# Mutating a minibinder against a nucleotidyltransferase domain protein

The target, a polymerase beta nucleotidyltransferase domain-containing protein from unclassified Candidatus Omnitrophota: MLTLNKYQKIEIERVGGEYGLKLLLAYGSIARNMASPESDLDIAVLGEKEVSFDVLLEIYNRLSDIFKDKKEIDVKSLHHSDMLFRYYVMRDGILLYGNITDYNQYKFYAFRAYRDSRDLLRLEEILVDKRIKSLQEAFK

The starting 68-residue minibinder: SLDPEEVIKQAKELADEILEKAENGDEDEVKILFDSSDELLDFVKENFDEETVNTVLMIFVDVFEEVL

Predicted structure:
């Protein structure tokens, strides 16, 4: 389980405020309590506004200083992520920065989007199966 | 004259119905009820304070986690 000391909590609050973040979450194997000593610390961020590459690099550097000597850090923006990634982050993620209303609002959004897309994926499977069966019957 | 406890009650009733229909495999009904949850959430966001919004959000997120 990811456990933050008092220094790390304070510094993460500063990072969130300085870069105008709405949410900062840990995800992946560390969030699922399945990490090895060599596992990356995977971080996802959501800004009040779109977070540029330069800002992501600055956040990466600040988090690397906060977690030095522990893990290699990876930082990704939820703004530029696909729907499946957003779902996995919000399903498993540990909230490190942000208020609970913003967290629940984005989680609701991500779960709803994932649920809606599941119907499309299921329909595509059915249509592929029907096409294959039709072709098989045609060659009898 | 809308009371926060009334919309929270409506959210809980909707969440219970979503869970029931999902457990019964009534996927068309679940989809309609998800649309209803979105409409209720929009109404709550426009008419109530952040505490009430968060309470309704938590009710819906909890049931979504159960049925996903």
């Amino acid at each position: 389980m990811l456990t933050l000391n008092k220094y790390q909590k304070i510094e993460i609050e500063r990072v969130g405020g300085e870069y105008g973040l709405k949410l900062l979450l840990a995800y992946g194997s560390i969030a699922r309590n399945m990490a090895s000593p060599e596992s990356d610390l995977d971080i996802a961020v959501l800004g009040e506004k779109e977070v540029s590459f330069d800002v992501l690099l600055e956040i990466y550097n600040r988090l690397s200083d906060i977690f030095k000597d522990k893990k290699e850090i990876d930082v990704k923006s939820l703004h530029h992520s696909d729907m499946l990634f957003r779902y996995y982050v919000m399903r498993d993620g540990i909230l490190l920065y942000g208020n609970i209303t913003d967290y629940n609002q984005y989680k609701f959004y991500a779960f709803r989007a994932y649920r809606d897309s599941r119907d499309l994926l299921r329909l595509e499977e059915i249509l592929v199966d029907k096409r294959i069966k039709s072709l098989q019957e045609a060659f009898k | 004259s809308l009371d926060p406890e009334e919309v929270i009650k409506q959210a809980k009733e909707l969440a219970d119905e979503i869970l029931e229909k999902a457990e019964n495999g009534d996927e068309d009904e679940v989809k309609i009820l998800f649309d209803s949850s979105d409409e209720l959430l929009d109404f709550v966001k426009e008419n109530f304070d952040e505490e009430t919004v968060n309470t309704v959000l938590m009710i819906f997120v909890d049931v979504f986690e159960e049925v996903l």

The binder's second and third helices lie against a helical site containing the target's Phe108 and Phe111, flanked by Lys107, Arg112 and Arg115. Residues numbered up to 68 are the binder's, and all higher ones are the target's. Every structure and outcome here is a computer model's prediction, not a measurement.

Each design is compared with its parent, the best so far, which is replaced only when a design outranks it.

## Leucine in place of Phe60

The binder's Phe60 rests against the target's Phe108. Does this contact need a ring?

The design ranks level with the parent. Leucine keeps the contact, so an aliphatic side chain seems sufficient.

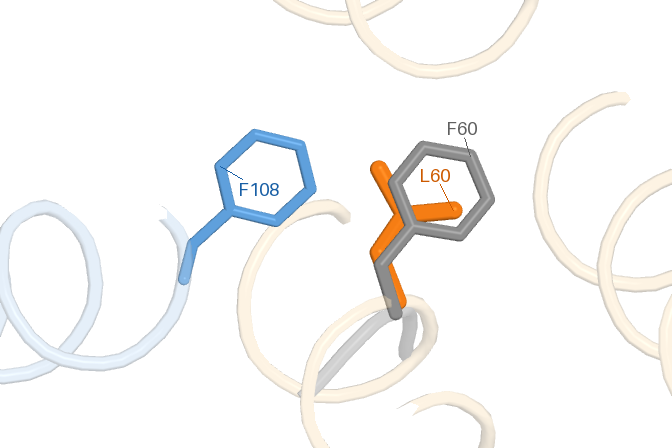
Leucine in place of Phe60 beside Phe108, with the old side chain gray, the new one orange and target residues blue. In every panel, a dashed line is a polar contact in that particular model; the description keeps to bonds found in a majority of the models.

## Arginine in place of Lys45

Lys45 only grazes the target's Gln105. What does a different positive side chain do?

The mutation is predicted to be tolerated, without gain. Arginine stays just as peripheral, although Phe64 picks up contact with Arg115.

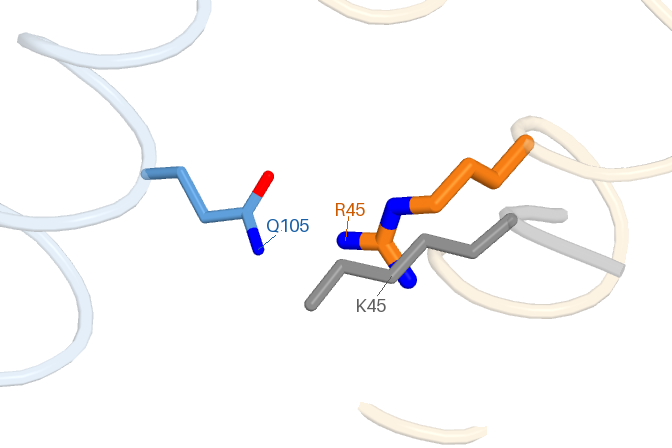
Arginine in place of Lys45, near Gln105.

## Arginine in place of Lys31

Lys31 hardly reaches the target's Asp119. How does arginine compare?

It scores about the same. Arginine forms a salt bridge with Asp119, and Val67 gains a backbone hydrogen bond to Arg118, but extra contacts need not mean a better ranking.

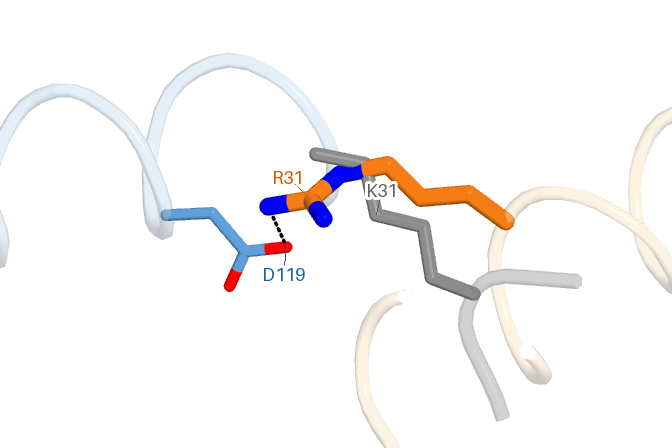
Arginine in place of Lys31, with Asp119.

## Proline in place of Glu27

Glu27, in helix 2, forms a salt bridge with the target's Arg115. What happens with an uncharged, rigid residue?

This design scores far above the parent and replaces it. Proline merely brushes Leu123 and Ile126, and Lys31 now sits near the like-charged Arg112. These contacts do not explain the gain; proline may instead steady the backbone near the helix's start.

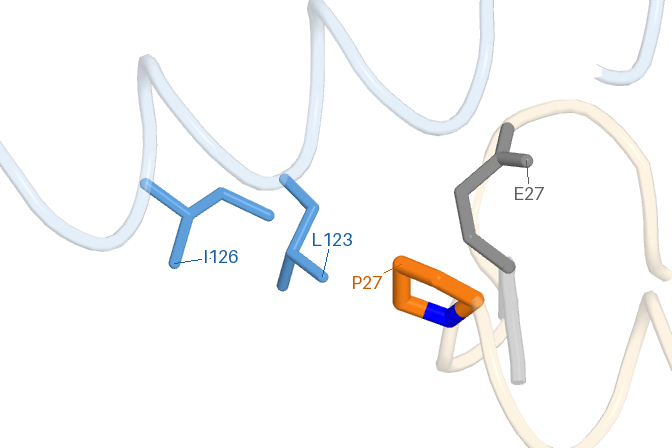
Proline in place of Glu27, with Leu123 and Ile126, and the old binder overlaid on the new pose.

## Aspartate in place of Glu50

Glu50 lies against the target's Thr101 and hydrogen-bonds to it. Does its length matter?

The design ranks far worse. Aspartate, one carbon shorter, scarcely meets Thr101, and Leu68 loses contact with Tyr87. In this parent, the shorter acid apparently fails to hold helix 3 in position.

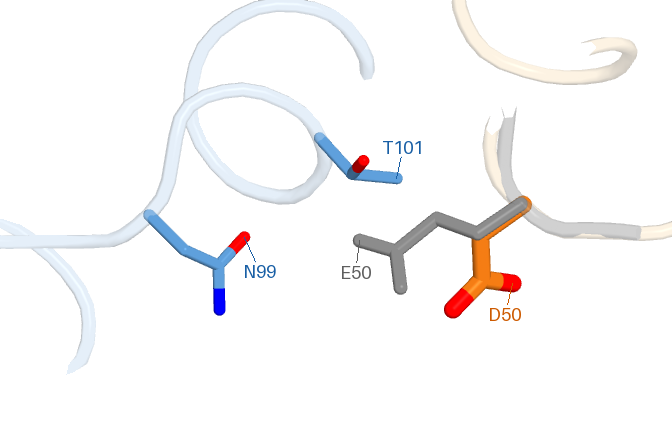
Aspartate in place of Glu50, with Asn99 and Thr101.

## Glutamate in place of Asp35

Asp35 makes a salt bridge with the target's Arg112. How does a longer acid fare?

The mutation is predicted to be very damaging. Glutamate finds no stable contact, and Lys31 is no longer near Arg112. The bridge probably depends on geometry as well as charge.

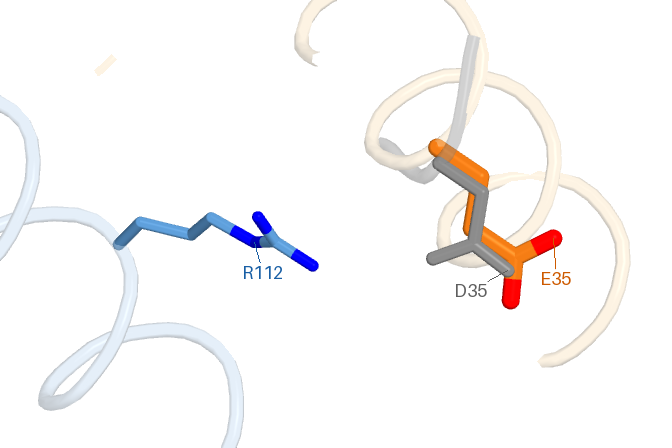
Glutamate in place of Asp35, with Arg112.

## Leucine in place of Phe64

Phe64 sits against the target's Phe108, Phe111 and Arg112. What comes of a smaller hydrophobic residue?

The design is a better predicted binder and becomes the parent. Leucine keeps all three contacts and adds Arg115, perhaps because it fits among these large side chains more easily than a rigid ring.

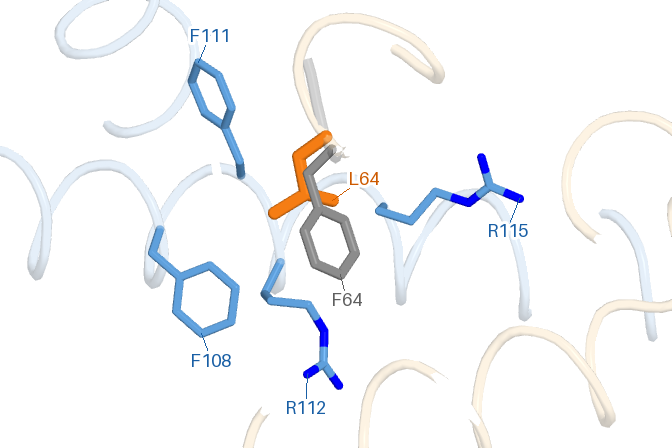
Leucine in place of Phe64, among Phe108, Phe111, Arg112 and Arg115.

## Phenylalanine in place of Lys31

Lys31 lies close to the target's Arg112, another positive charge. Does removing its charge matter?

The ranking hardly moves. The ring meets Asp116, Asp119 and Leu120, while Met58 loses contact with Asn104. Position 31 seems indifferent to quite different chemistries.

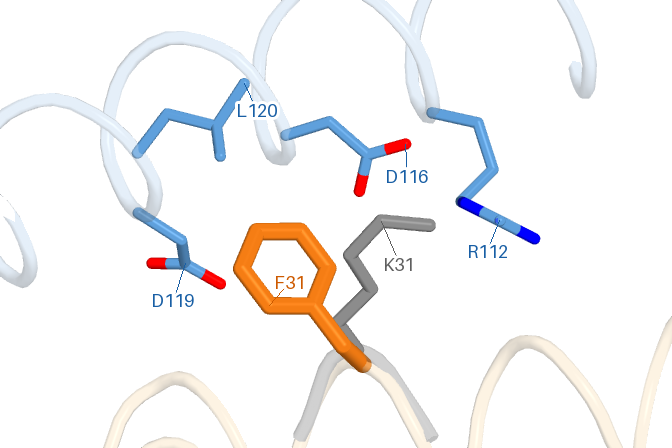
Phenylalanine in place of Lys31, with Arg112, Asp116, Asp119 and Leu120.

## Arginine in place of Glu65

Glu65 pairs with the target's Lys107 and leans on Phe111. What does reversing its charge do?

It is predicted to diminish binding sharply. Arginine loses both interactions and sits near Lys107, probably exchanging attraction for repulsion.

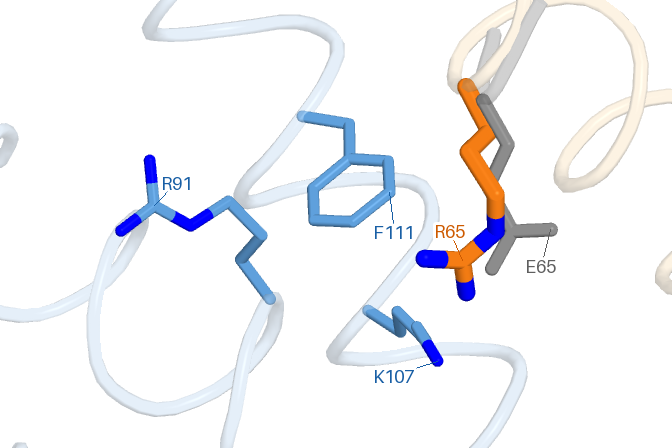
Arginine in place of Glu65, with Arg91, Lys107 and Phe111, and the old binder overlaid on the new pose.

## Tyrosine in place of Leu41, tryptophan in place of Asn54, glutamine in place of Leu64

Leu41 touches the target's Phe108, Asn54 hydrogen-bonds to Asn104, and Leu64 contacts Phe108, Phe111, Arg112 and Arg115. How do these mutations fare together?

The design scores far below the parent, and the model cannot place it reliably. Added bulk or a polar group in the hydrophobic patch could be responsible, but their effects cannot be separated.

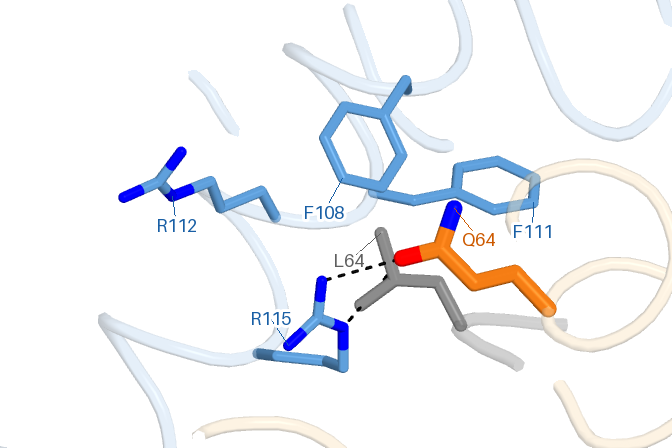
Glutamine in place of Leu64, with Phe108, Phe111, Arg112 and Arg115.

## Phenylalanine in place of Met58

Met58 rests on the target's Asn104. How does a ring do here?

The result is a poorer predicted binder. Phenylalanine makes no lasting contact, perhaps lacking methionine's flexibility to follow this surface.

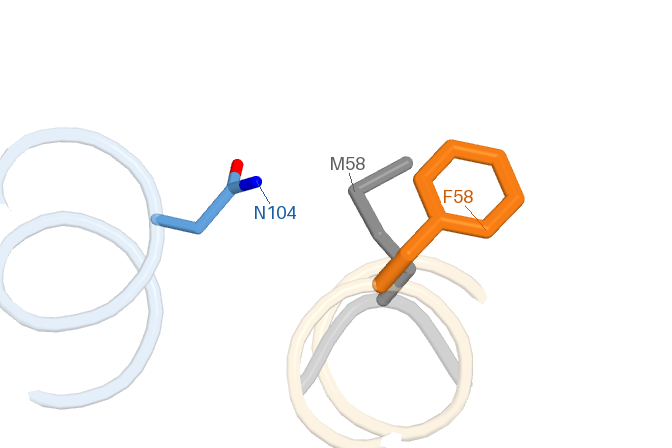
Phenylalanine in place of Met58, with Asn104.

## Glutamine in place of Glu17, leucine in place of Phe34, arginine in place of Lys45

Glu17 has no stable target contact, Phe34 meets Arg112 through packing and a backbone hydrogen bond, and Lys45 grazes Gln105. What is the combined effect?

The combination is predicted to boost binding, and all three mutations carry forward. Gln17 stays off the interface, Leu34 keeps both Arg112 interactions, and Arg45 hydrogen-bonds to Gln105. Asp38 also gains contact with Phe108, and Val61 with Phe111. The fit may be closer overall, but no single mutation can be credited; Arg45 alone was neutral in an earlier parent.

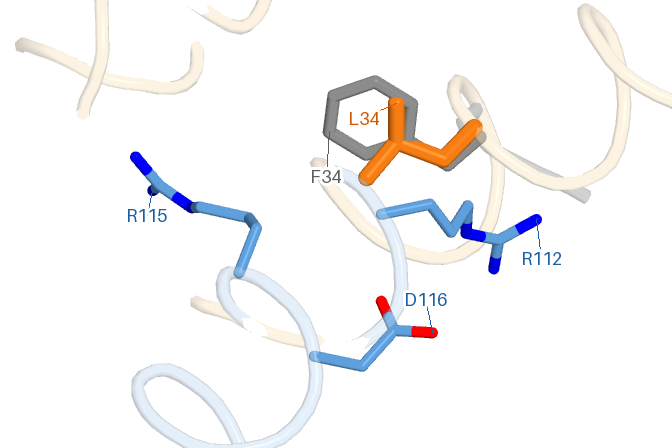
Leucine in place of Phe34, with Arg112, Arg115 and Asp116.

## Aspartate in place of Glu50, in the updated parent

Glu50 still packs against and hydrogen-bonds to the target's Thr101. What does shortening it do now?

This time the design ranks alongside the parent. Aspartate keeps both interactions, although Asp38 leaves Phe108. Holding Thr101 seems to be what matters, and whether aspartate manages it depends on the surrounding design.

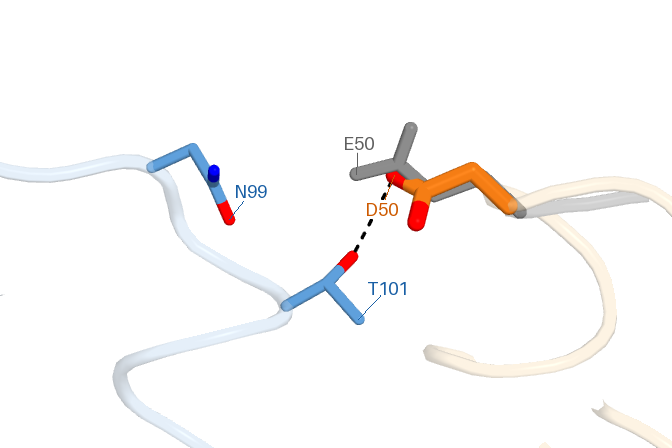
Aspartate in place of Glu50, with Asn99 and Thr101.

## Asparagine in place of Asp35, serine in place of Leu41, leucine in place of Glu65

Asp35 bridges to the target's Arg112, Leu41 touches Phe108, and Glu65 now contacts only Phe111. How does the design respond?

It ranks much worse, and the pose shifts. Ser41 and Leu65 keep their partners, but Asn35 has none. Leu34 loses its hydrogen bond to Arg112, and Pro27 its acquired contact with Asp119. New salt bridges, Asp38 to Arg115 and Asp42 to Arg112, do not compensate. Losing the Asp35 bridge is a plausible cause, though not an isolated one.

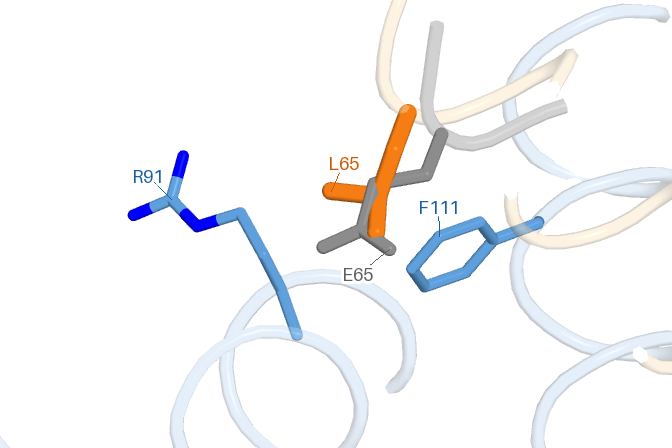
Leucine in place of Glu65, with Arg91 and Phe111.

## Alanine in place of Glu50 and Val61, valine in place of Leu68

Glu50 holds the target's Thr101, Val61 touches Lys107, Phe108 and Phe111, and Leu68 meets Tyr87, Phe111, Tyr114 and Arg115. What follows from trimming all three?

Together they are predicted to be highly damaging. Ala50 hardly reaches Thr101, Ala61 keeps only Lys107, and Val68 loses Phe111 and Arg115 while gaining a backbone hydrogen bond to Arg118. Thinner packing along helix 3 is the likely cost.

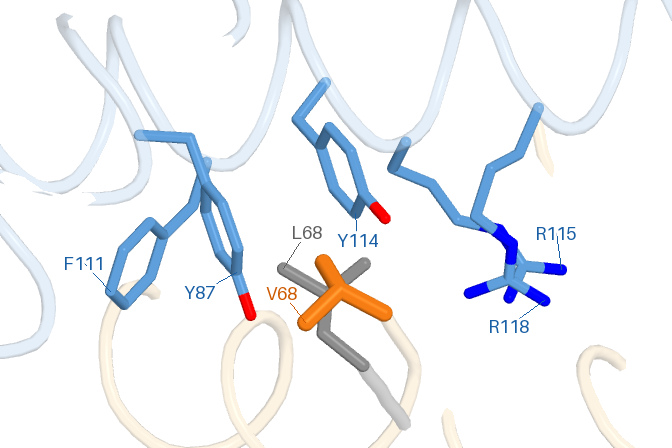
Valine in place of Leu68, with Tyr87, Phe111, Tyr114, Arg115 and Arg118.

## Glutamine in place of Lys9

Lys9, in helix 1, makes no consistent target contact. Does its charge count?

Predicted binding is essentially unchanged. Glutamine also stays clear of the target, which probably explains the tolerance, though Leu68 gains a backbone hydrogen bond to Arg118.

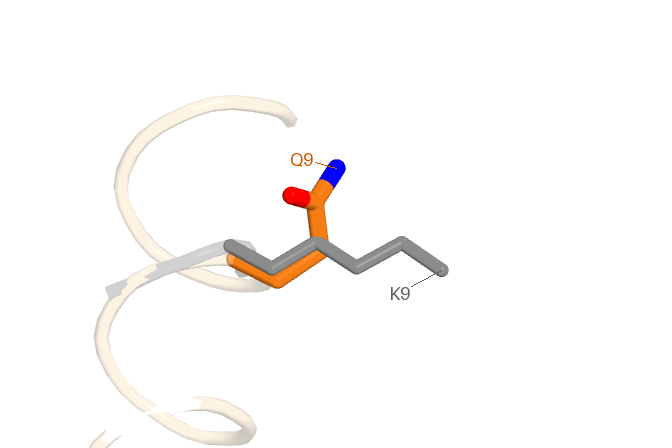
Glutamine in place of Lys9, with no target residue near enough to draw.

## Isoleucine in place of Leu34

Leu34 packs against the target's Arg112 and makes a backbone hydrogen bond with it. How does its isomer compare?

It scores below the parent. Isoleucine keeps the packing but loses the hydrogen bond, possibly because branching beside the backbone alters the approach to Arg112.

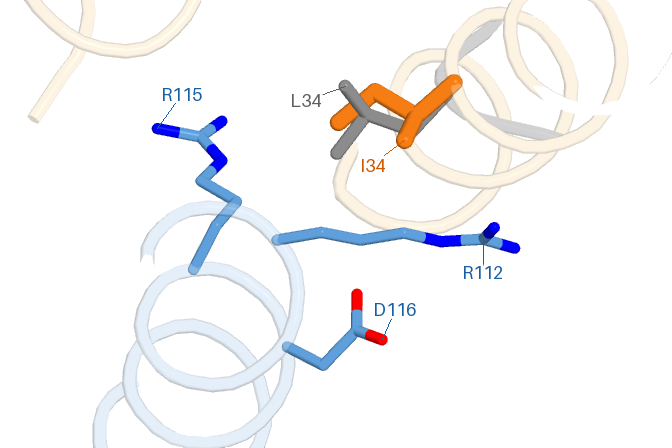
Isoleucine in place of Leu34, with Arg112, Arg115 and Asp116.

## Alanine in place of Leu34, tyrosine in place of Leu41, isoleucine in place of Val67

Leu34 holds the target's Arg112, Leu41 touches Phe108, and Val67 makes a backbone hydrogen bond with Arg115. What do these mutations do together?

The design ranks worse. Ala34 contacts Arg115 instead, Tyr41 stays on Phe108, and Ile67 only skims Arg118. Asp38 gains a bridge to Arg115 and other packing appears, but Asp35 loses its bridge and Pro27 leaves Asp119. A loosened hold on Arg112 may contribute, though no mutation is isolated.

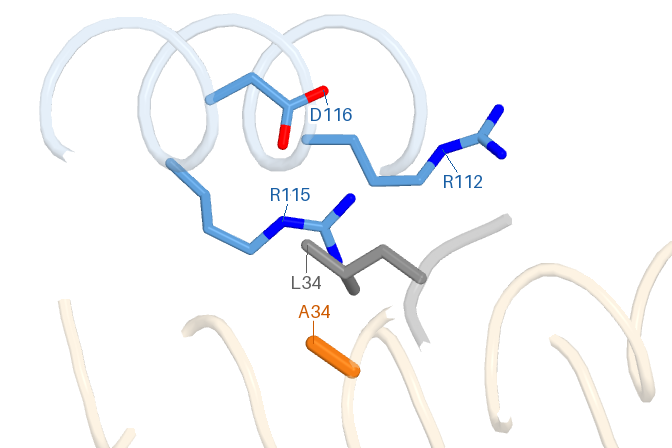
Alanine in place of Leu34, with Arg112, Arg115 and Asp116.

## What the predictions favor

The best design overall: SLDPEEVIKQAKELADQILEKAENGDPDEVKILLDSSDELLDFVRENFDEETVNTVLMIFVDVLEEVL

It carries Gln17, Pro27, Leu34, Arg45 and Leu64, ranks far better than the start, and has a confidently modelled interface.

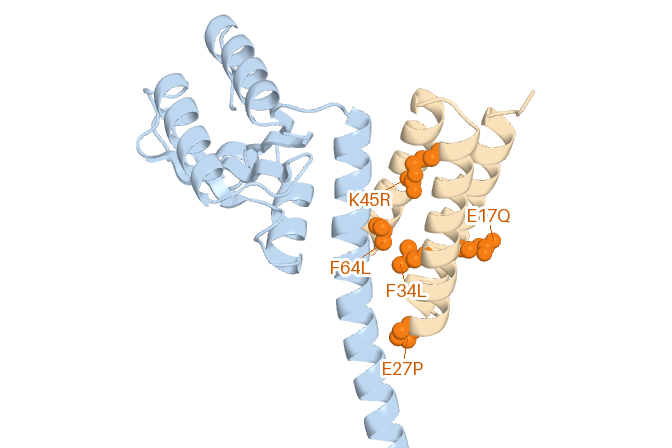
The final complex, with the target pale blue, the binder pale orange and side chains that differ from the start as orange spheres.

The predictions favor hydrophobic cover over the target's Phe108 and Phe111, supplied by the binder's Leu41, Phe60, Val61, Leu64 and Leu68. Rings are not essential: leucine matches phenylalanine at 60 and outranks it at 64.

Around this patch, they favor precise polar contacts. Arg112 is best held by aspartate at 35 and by a residue at 34, such as leucine, that preserves the backbone hydrogen bond. Thr101 calls for an acid at 50, most dependably glutamate. Proline is preferred to glutamate at 27, while positions 9 and 31 appear permissive.

The predictions argue against a longer acid at 35, isoleucine at 34, phenylalanine at 58, a positive charge at 65 facing Lys107, and shrinking several helix 3 contacts at once.